The surface this small binder covers is part helix and part strand, a mostly greasy stretch with polar side chains along one side. It belongs to a YbaB/EbfC family nucleoid-associated protein from Nocardia, and the binder lays two helices across it.

Target sequence: MHDRPISARNERILNAIAQVRGTAETTGGAVVVETDVYGTITDLRLTPAAMAVEGSRLASAISQCHQTAKGRAEAEANRIYAEMMGVSAPSEQVVESAQWEQRGSGGTIYAV

Starting binder: VSPEMIKLMKKHVDKLGELIGRLQELAKEYGDKKDALDSVIELLKKDRKEHRAAYIKEAKAAQ

Folding the sequences together gives this model.
Amino acid sequence: MHDRPISARNERILNAIAQVRGTAETTGGAVVVETDVYGTITDLRLTPAAMAVEGSRLASAISQCHQTAKGRAEAEANRIYAEMMGVSAPSEQVVESAQWEQRGSGGTIYAV
Amino acid sequence: VSPEMIKLMKKHVDKLGELIGRLQELAKEYGDKKDALDSVIELLKKDRKEHRAAYIKEAKAAQ
Repeated sequence: MHDRPISARNERILNAIAQVRGTAETTGGAVVVETDVYGTITDLRLTPAAMAVEGSRLASAISQCHQTAKGRAEAEANRIYAEMMGVSAPSEQVVESAQWEQRGSGGTIYAV
Repeated sequence: VSPEMIKLMKKHVDKLGELIGRLQELAKEYGDKKDALDSVIELLKKDRKEHRAAYIKEAKAAQ
């Protein structure tokens, strides 16, 4: 019998990664976006200051915060994975996001 | 899938529903922001539908 089943470690890693959130905000905090590691928005906050901004600028601010928040979540997930595997944080080792662009759900709507 | 993860999935689905509702009210109140907010709302609706389906599947499997 093995000392520790690999599935138990993998479950701990997956559970920890599932709880990771990344957050980003505009200067001044008018827009705040939180995502999981896959870029799904888990919270979005808009202040009165954000609602005073011209609509296309608001859309751009939300999109920029979204991308920054996702990147931060991915970085934290990579750090957790490296820590739980007993190595240094793999700064360029990806949480593999090769399939991310396939979602296509309005992802380009923020480019304008 | 752990019971902790299933709780997180449900919390996420519920949060998306709350966000959608709040953004819909803002879009009604701020007409000049409607296009920007509607784009986010549609993204959230799509994400919520997918996450809710996944949550139901995992919750049923864990019974």

Every structure here is computed, and every binding outcome is a prediction drawn from a modelled interface, with nothing measured. Each variant edits the template, meaning the best binder so far.

## Positions 8, 15 and 46

In the binder's first helix, Leu8 rests on target Ala18 and Gln19, and Lys15 on target Thr42 and Asp43. Lys46, in the second helix, has no steady contact. True or false: changing leucine 8 to proline, lysine 15 to proline and lysine 46 to arginine strengthens predicted binding.

Result: False; predicted binding gets far weaker, and the binder has no reliable placement. Proline lacks the backbone hydrogen a helix needs, so the two prolines are the likely, though untested, cause.

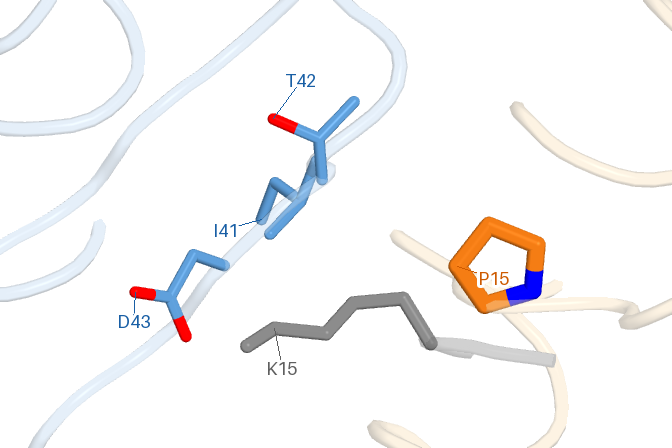
Lysine 15 to proline near target Ile41, Thr42 and Asp43, with the old side chain gray, the new one orange and target residues blue. Each close-up shows one of several predicted models, with close polar atoms joined by dashes; the text counts only contacts that most of the models share.

## Positions 4, 37 and 40

Binder Glu4 hydrogen-bonds to target Asn15, Leu37 grazes target Leu46 and Met51, and Val40 sits against target Ile62. With glutamate 4 to phenylalanine, leucine 37 to isoleucine and valine 40 to isoleucine, which way would predicted binding move?

Result: Downward, most likely. Phe4 lies on target Asn15 and Gln19 without the hydrogen bond, while the isoleucines meet target Met51 and Ile62. Contacts with target Thr40, Leu58 and Ala59 disappear, suggesting that the second helix seats less well.

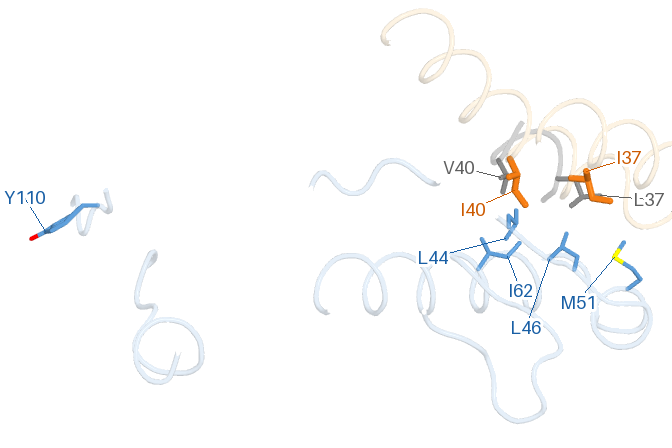
Valine 40 and leucine 37 to isoleucine, with target Leu44, Leu46, Met51 and Ile62.

## Positions 1, 31 and 42

Binder Val1, Gly31 and Glu42 have no lasting contact with the target. This variant changes valine 1 to methionine, glycine 31 to proline and glutamate 42 to lysine. Which is predicted to bind more tightly, variant or template?

Result: The variant, which becomes the template. The new residues make no steady contacts either. Proline may steady the start of the second helix, where it is naturally at home, but the credit cannot be divided.

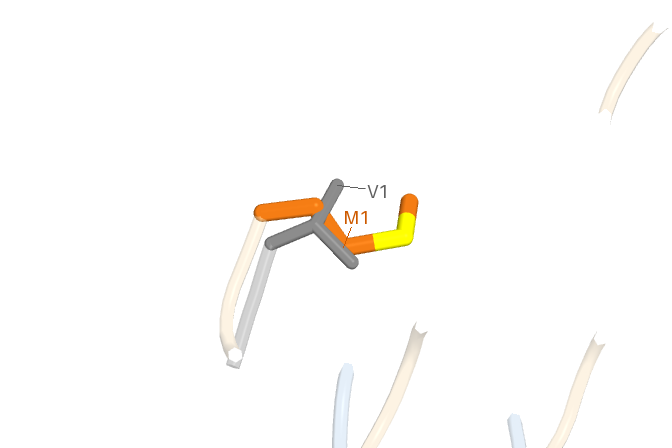
Valine 1 to methionine, with no target residue close enough to draw.

## Positions 26 and 51

Binder Leu26 leans on target Leu46, and His51 both touches and hydrogen-bonds to target Thr40. What is the verdict on leucine 26 to methionine with histidine 51 to proline?

Result: Strongly detrimental to predicted binding. Met26 adds a contact with target Met51, but Pro51 lets go of target Thr40. A proline within the second helix probably distorts it, which could mask any benefit from the methionine.

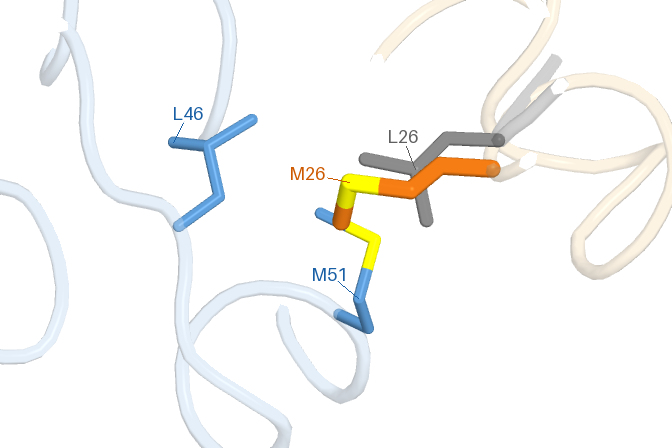
Leucine 26 to methionine beside target Leu46 and Met51.

## Position 32

Binder Asp32, early in the second helix, makes no steady target contact. Does aspartate 32 to histidine improve predicted binding?

Result: No, it makes it much worse. His32 also stays clear of the target, so contacts don't explain the drop. Perhaps the negative charge was stabilizing the helix's partly positive starting end.

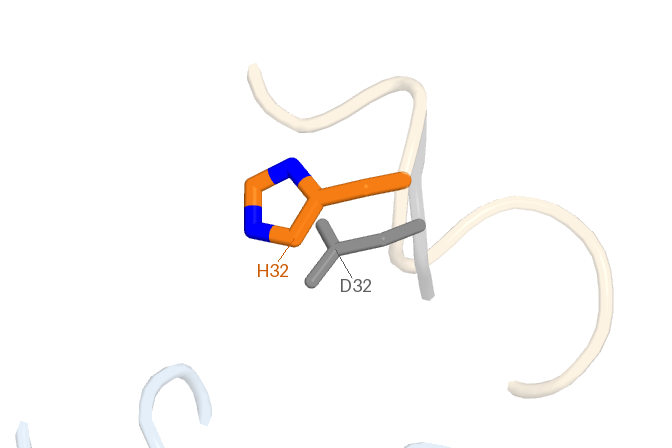
Aspartate 32 to histidine, with no target residue near enough to show.

## Position 19

Binder Leu19 lies across target Asp43 and Leu44, on the strand. True or false: leucine 19 to valine strengthens predicted binding.

Result: False; predicted binding gets weaker. Val19 keeps both partners, but it is shorter and less comfortable in a helix, so it probably fills the space less snugly.

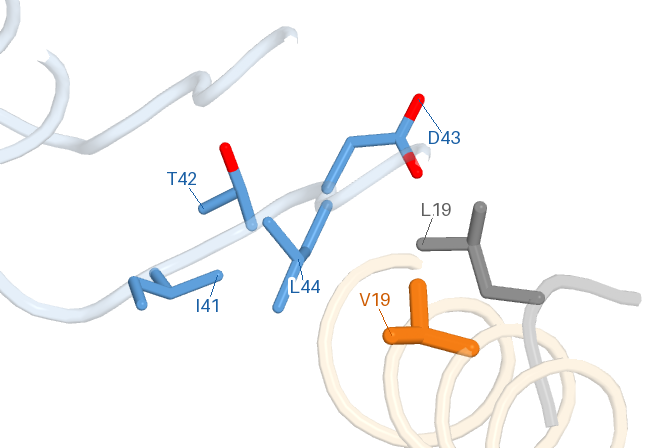
Leucine 19 to valine over target Ile41, Thr42, Asp43 and Leu44.

## Positions 4, 5 and 16

In the current template, binder Glu4 has no steady partner, Met5 covers target Leu14 and Asn15, and Leu16 meets target Thr40. Where would glutamate 4 to aspartate, methionine 5 to leucine and leucine 16 to asparagine take predicted binding?

Result: Most likely down. Asp4 finds no partner, Leu5 only brushes target Leu14, Asn15 and Ala18, and Asn16 skims target Thr40 and Ile41. Looser packing at these two spots is a plausible cause.

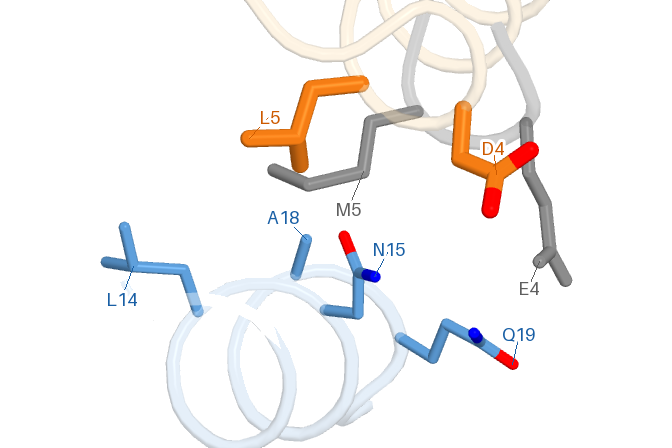
Methionine 5 to leucine and glutamate 4 to aspartate, with target Leu14, Asn15, Ala18 and Gln19.

## Positions 2, 32 and 37

Binder Ser2 grazes target Asn15, Leu37 grazes target Leu46, and Asp32 has no steady partner. Compare the template with a variant carrying serine 2 to histidine, aspartate 32 to serine and leucine 37 to glycine: which is expected to bind more tightly?

Result: The template, by far. The variant finds no dependable docked position. Glycine may loosen the second helix, and the charge at 32 is gone again, but neither effect is isolated here.

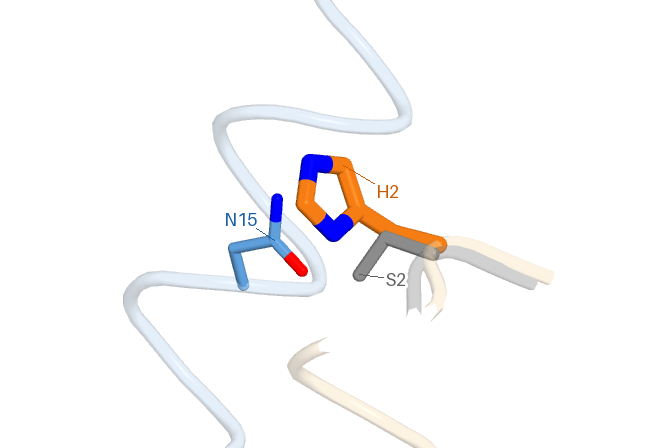
Serine 2 to histidine near target Asn15, with the variant laid onto the template's pose.

## Positions 4, 23 and 33

Binder Lys33 hydrogen-bonds to the backbone of target Met51 and Val53 while lying against target Met51, Gly55 and Leu58. Binder Leu23 touches target Leu44, and Glu4 remains unpaired. What is the verdict on glutamate 4 to leucine, leucine 23 to tyrosine and lysine 33 to valine?

Result: Heavily detrimental in the prediction. Leu4 makes no steady contact, Tyr23 additionally reaches target Ile62, and Val33 keeps target Met51 and Leu58 but loses both hydrogen bonds. The binder shifts, pulling Met5 off target Leu14 and Asn15, and Leu19 off target Leu44. The lost bonds or the bulky ring could be responsible.

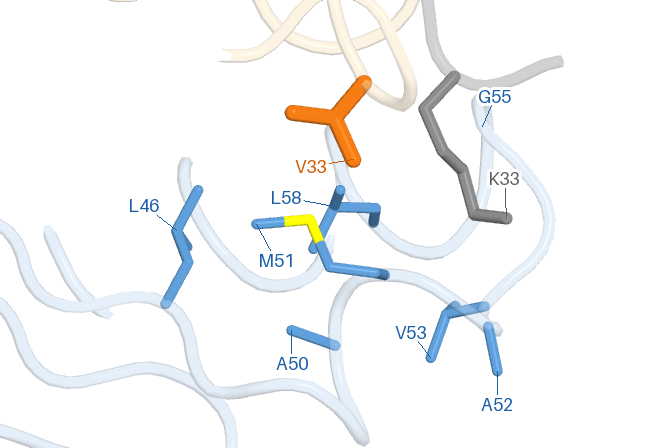
Lysine 33 to valine among target Met51, Val53, Gly55 and Leu58.

## Position 33

The template's Lys33 reaches the backbone of target Met51 and Val53. Does lysine 33 to tyrosine, alone, improve predicted binding?

Result: No, it is far worse, with no trustworthy placement. Lysine's flexible chain can cross a greasy surface and offer its charged tip to backbone oxygens, which a rigid ring probably cannot imitate.

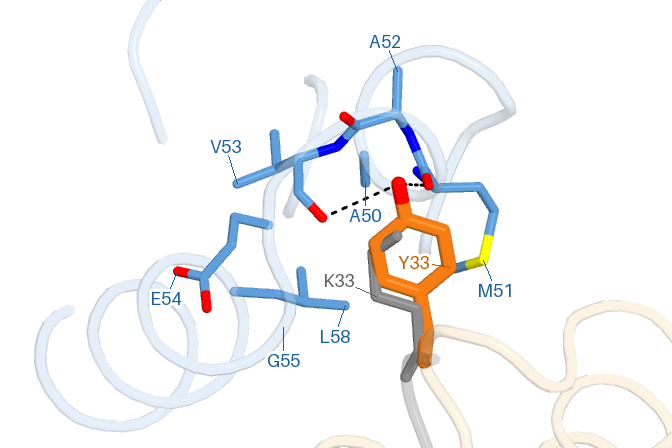
Lysine 33 to tyrosine near target Met51, Val53, Gly55 and Leu58.

## Position 30

Tyr30, in the loop joining the binder's helices, rests on target Met51. True or false: tyrosine 30 to alanine strengthens predicted binding.

Result: False; predicted binding weakens. Ala30 hardly reaches target Met51. Aromatic rings pair well with methionine, and a lone methyl group likely leaves it too exposed.

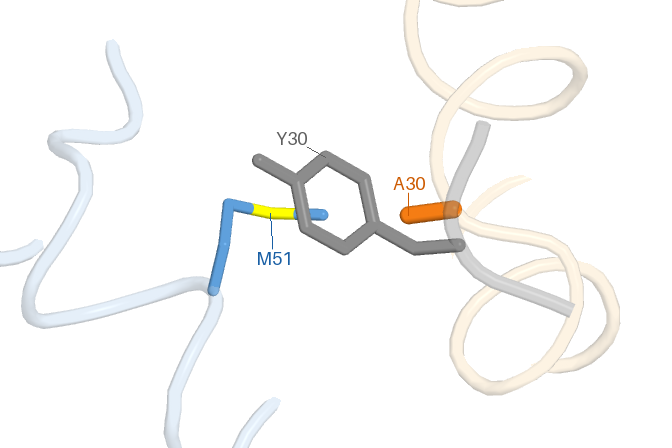
Tyrosine 30 to alanine next to target Met51.

## Position 47

Binder Asp47, in the second helix, just brushes target Thr40. If the template acquires aspartate 47 to phenylalanine, which way does predicted binding move?

Result: Probably nowhere; it stays about flat, and the edit is not kept. Phe47 settles onto target Thr40 and Ile41, so there seems to be room for a ring but little reward.

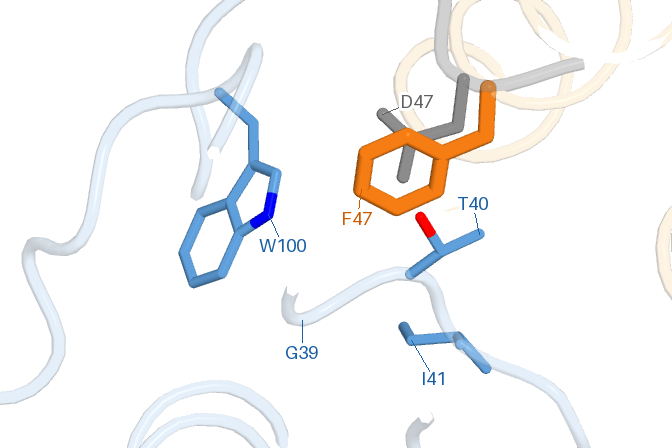
Aspartate 47 to phenylalanine near target Gly39, Thr40, Ile41 and Trp100.

## Positions 23, 37 and 47

Binder Leu23 sits on target Leu44, while Leu37 and Asp47 lightly touch target Leu46 and Thr40, respectively. Which is predicted to bind more tightly, the template or a variant with leucine 23 to phenylalanine, leucine 37 to isoleucine and aspartate 47 to lysine?

Result: The template, by a wide margin; the variant cannot be placed with confidence. Both rings tried at 23 come with large losses, hinting at crowding, though neither is tested alone.

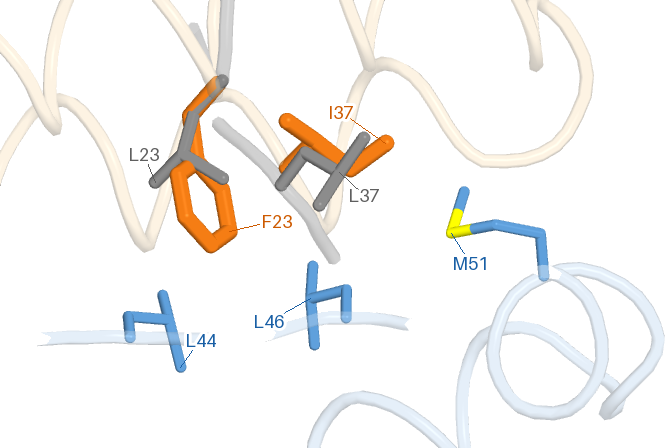
Leucine 23 to phenylalanine and leucine 37 to isoleucine near target Leu44, Leu46 and Met51, with the variant laid onto the template's pose.

## Positions 13 and 43

Binder Val13 has no steady target contact, and Leu43 only grazes target His66. What is the verdict on valine 13 to isoleucine with leucine 43 to methionine?

Result: Beneficial to predicted binding, and both edits carry forward. Met43 nestles against target Ile41 and His66, although binder His51 loses its hydrogen bond to target Thr40. Methionine's reach is a plausible reason, but Ile13, still off the interface, could help within the binder.

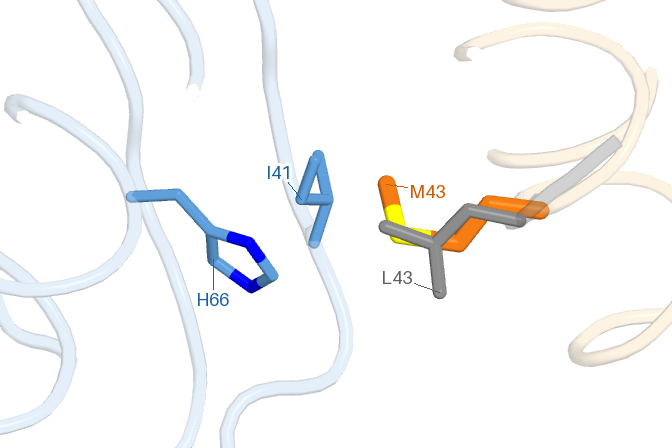
Leucine 43 to methionine with target Ile41 and His66.

## Position 12

Binder His12 touches target Thr40 and Thr42 and hydrogen-bonds to the backbone of target Ile41. Does histidine 12 to leucine improve predicted binding?

Result: Yes, and this becomes the template. Leu12 only skims target Asp36 and Thr42, but binder Lys15 gains a hydrogen bond to the backbone of target Thr42, and binder Leu26 reaches target Met51. Binder Leu8 slips off target Ala18, and His51 eases away from target Thr40. The gain may come from the helix reseating.

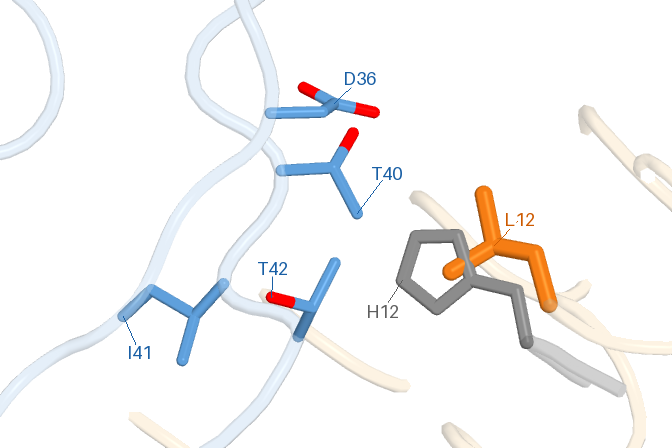
Histidine 12 to leucine near target Asp36, Thr40, Ile41 and Thr42.

## Positions 12, 33 and 51

Binder Leu12 brushes target Asp36 and Thr42, His51 brushes target Thr40, and Lys33 holds the backbone of target Met51 and Val53. True or false: leucine 12 to aspartate, lysine 33 to glycine and histidine 51 to asparagine together strengthen predicted binding.

Result: False; predicted binding falls sharply, leaving no credible docked arrangement. Losing the lysine fits the earlier results at 33, and Asp12 may also repel target Asp36.

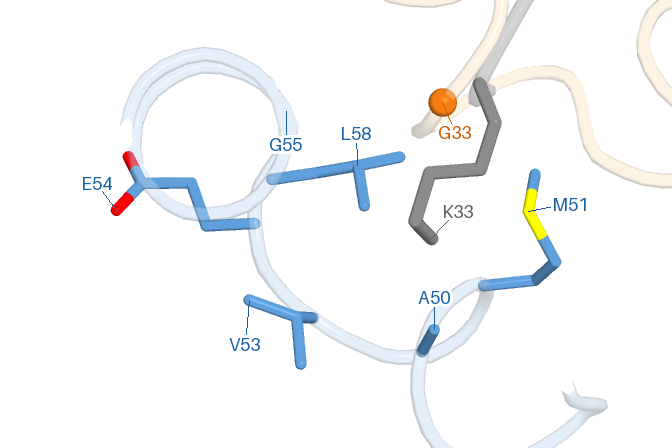
Lysine 33 to glycine near target Met51, Val53, Gly55 and Leu58.

## What this target wants

The best design carries Met1, Leu12, Ile13, Pro31, Lys42 and Met43. It has a confidently modelled interface and is predicted to bind far better than the starting binder.

Final binder: MSPEMIKLMKKLIDKLGELIGRLQELAKEYPDKKDALDSVIKMLKKDRKEHRAAYIKEAKAAQ

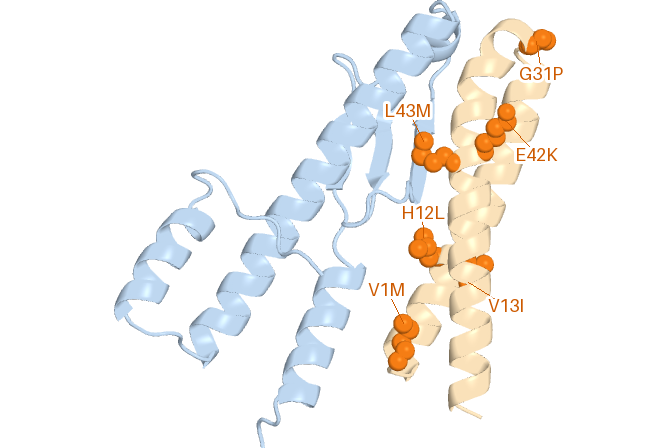
The whole final complex, with the target pale blue, the binder pale orange and side chains that differ from the start as orange spheres.

Around target Met51, the predictions favor a binder with lysine at 33 to bond with the backbone and a large side chain such as tyrosine at 30. Along the target's strand, they favor leucine over valine at binder position 19 and leucine over histidine at 12. Binder Arg22, never edited, forms a salt bridge with target Asp43, and binder Lys15 bonds to the neighboring backbone.

Greasy side chains carry much of the rest: binder Met5 on target Asn15 and Ala18, Leu16 on target Thr40, Leu23 on target Leu44, Val40 on target Ile62 and Met43 on target His66. The predictions argue for keeping binder Asp32 despite its lack of contacts, and against replacing Lys33. With less certainty, because these edits came in groups, they also disfavor prolines in mid-helix, rings at 23 and replacing Leu37.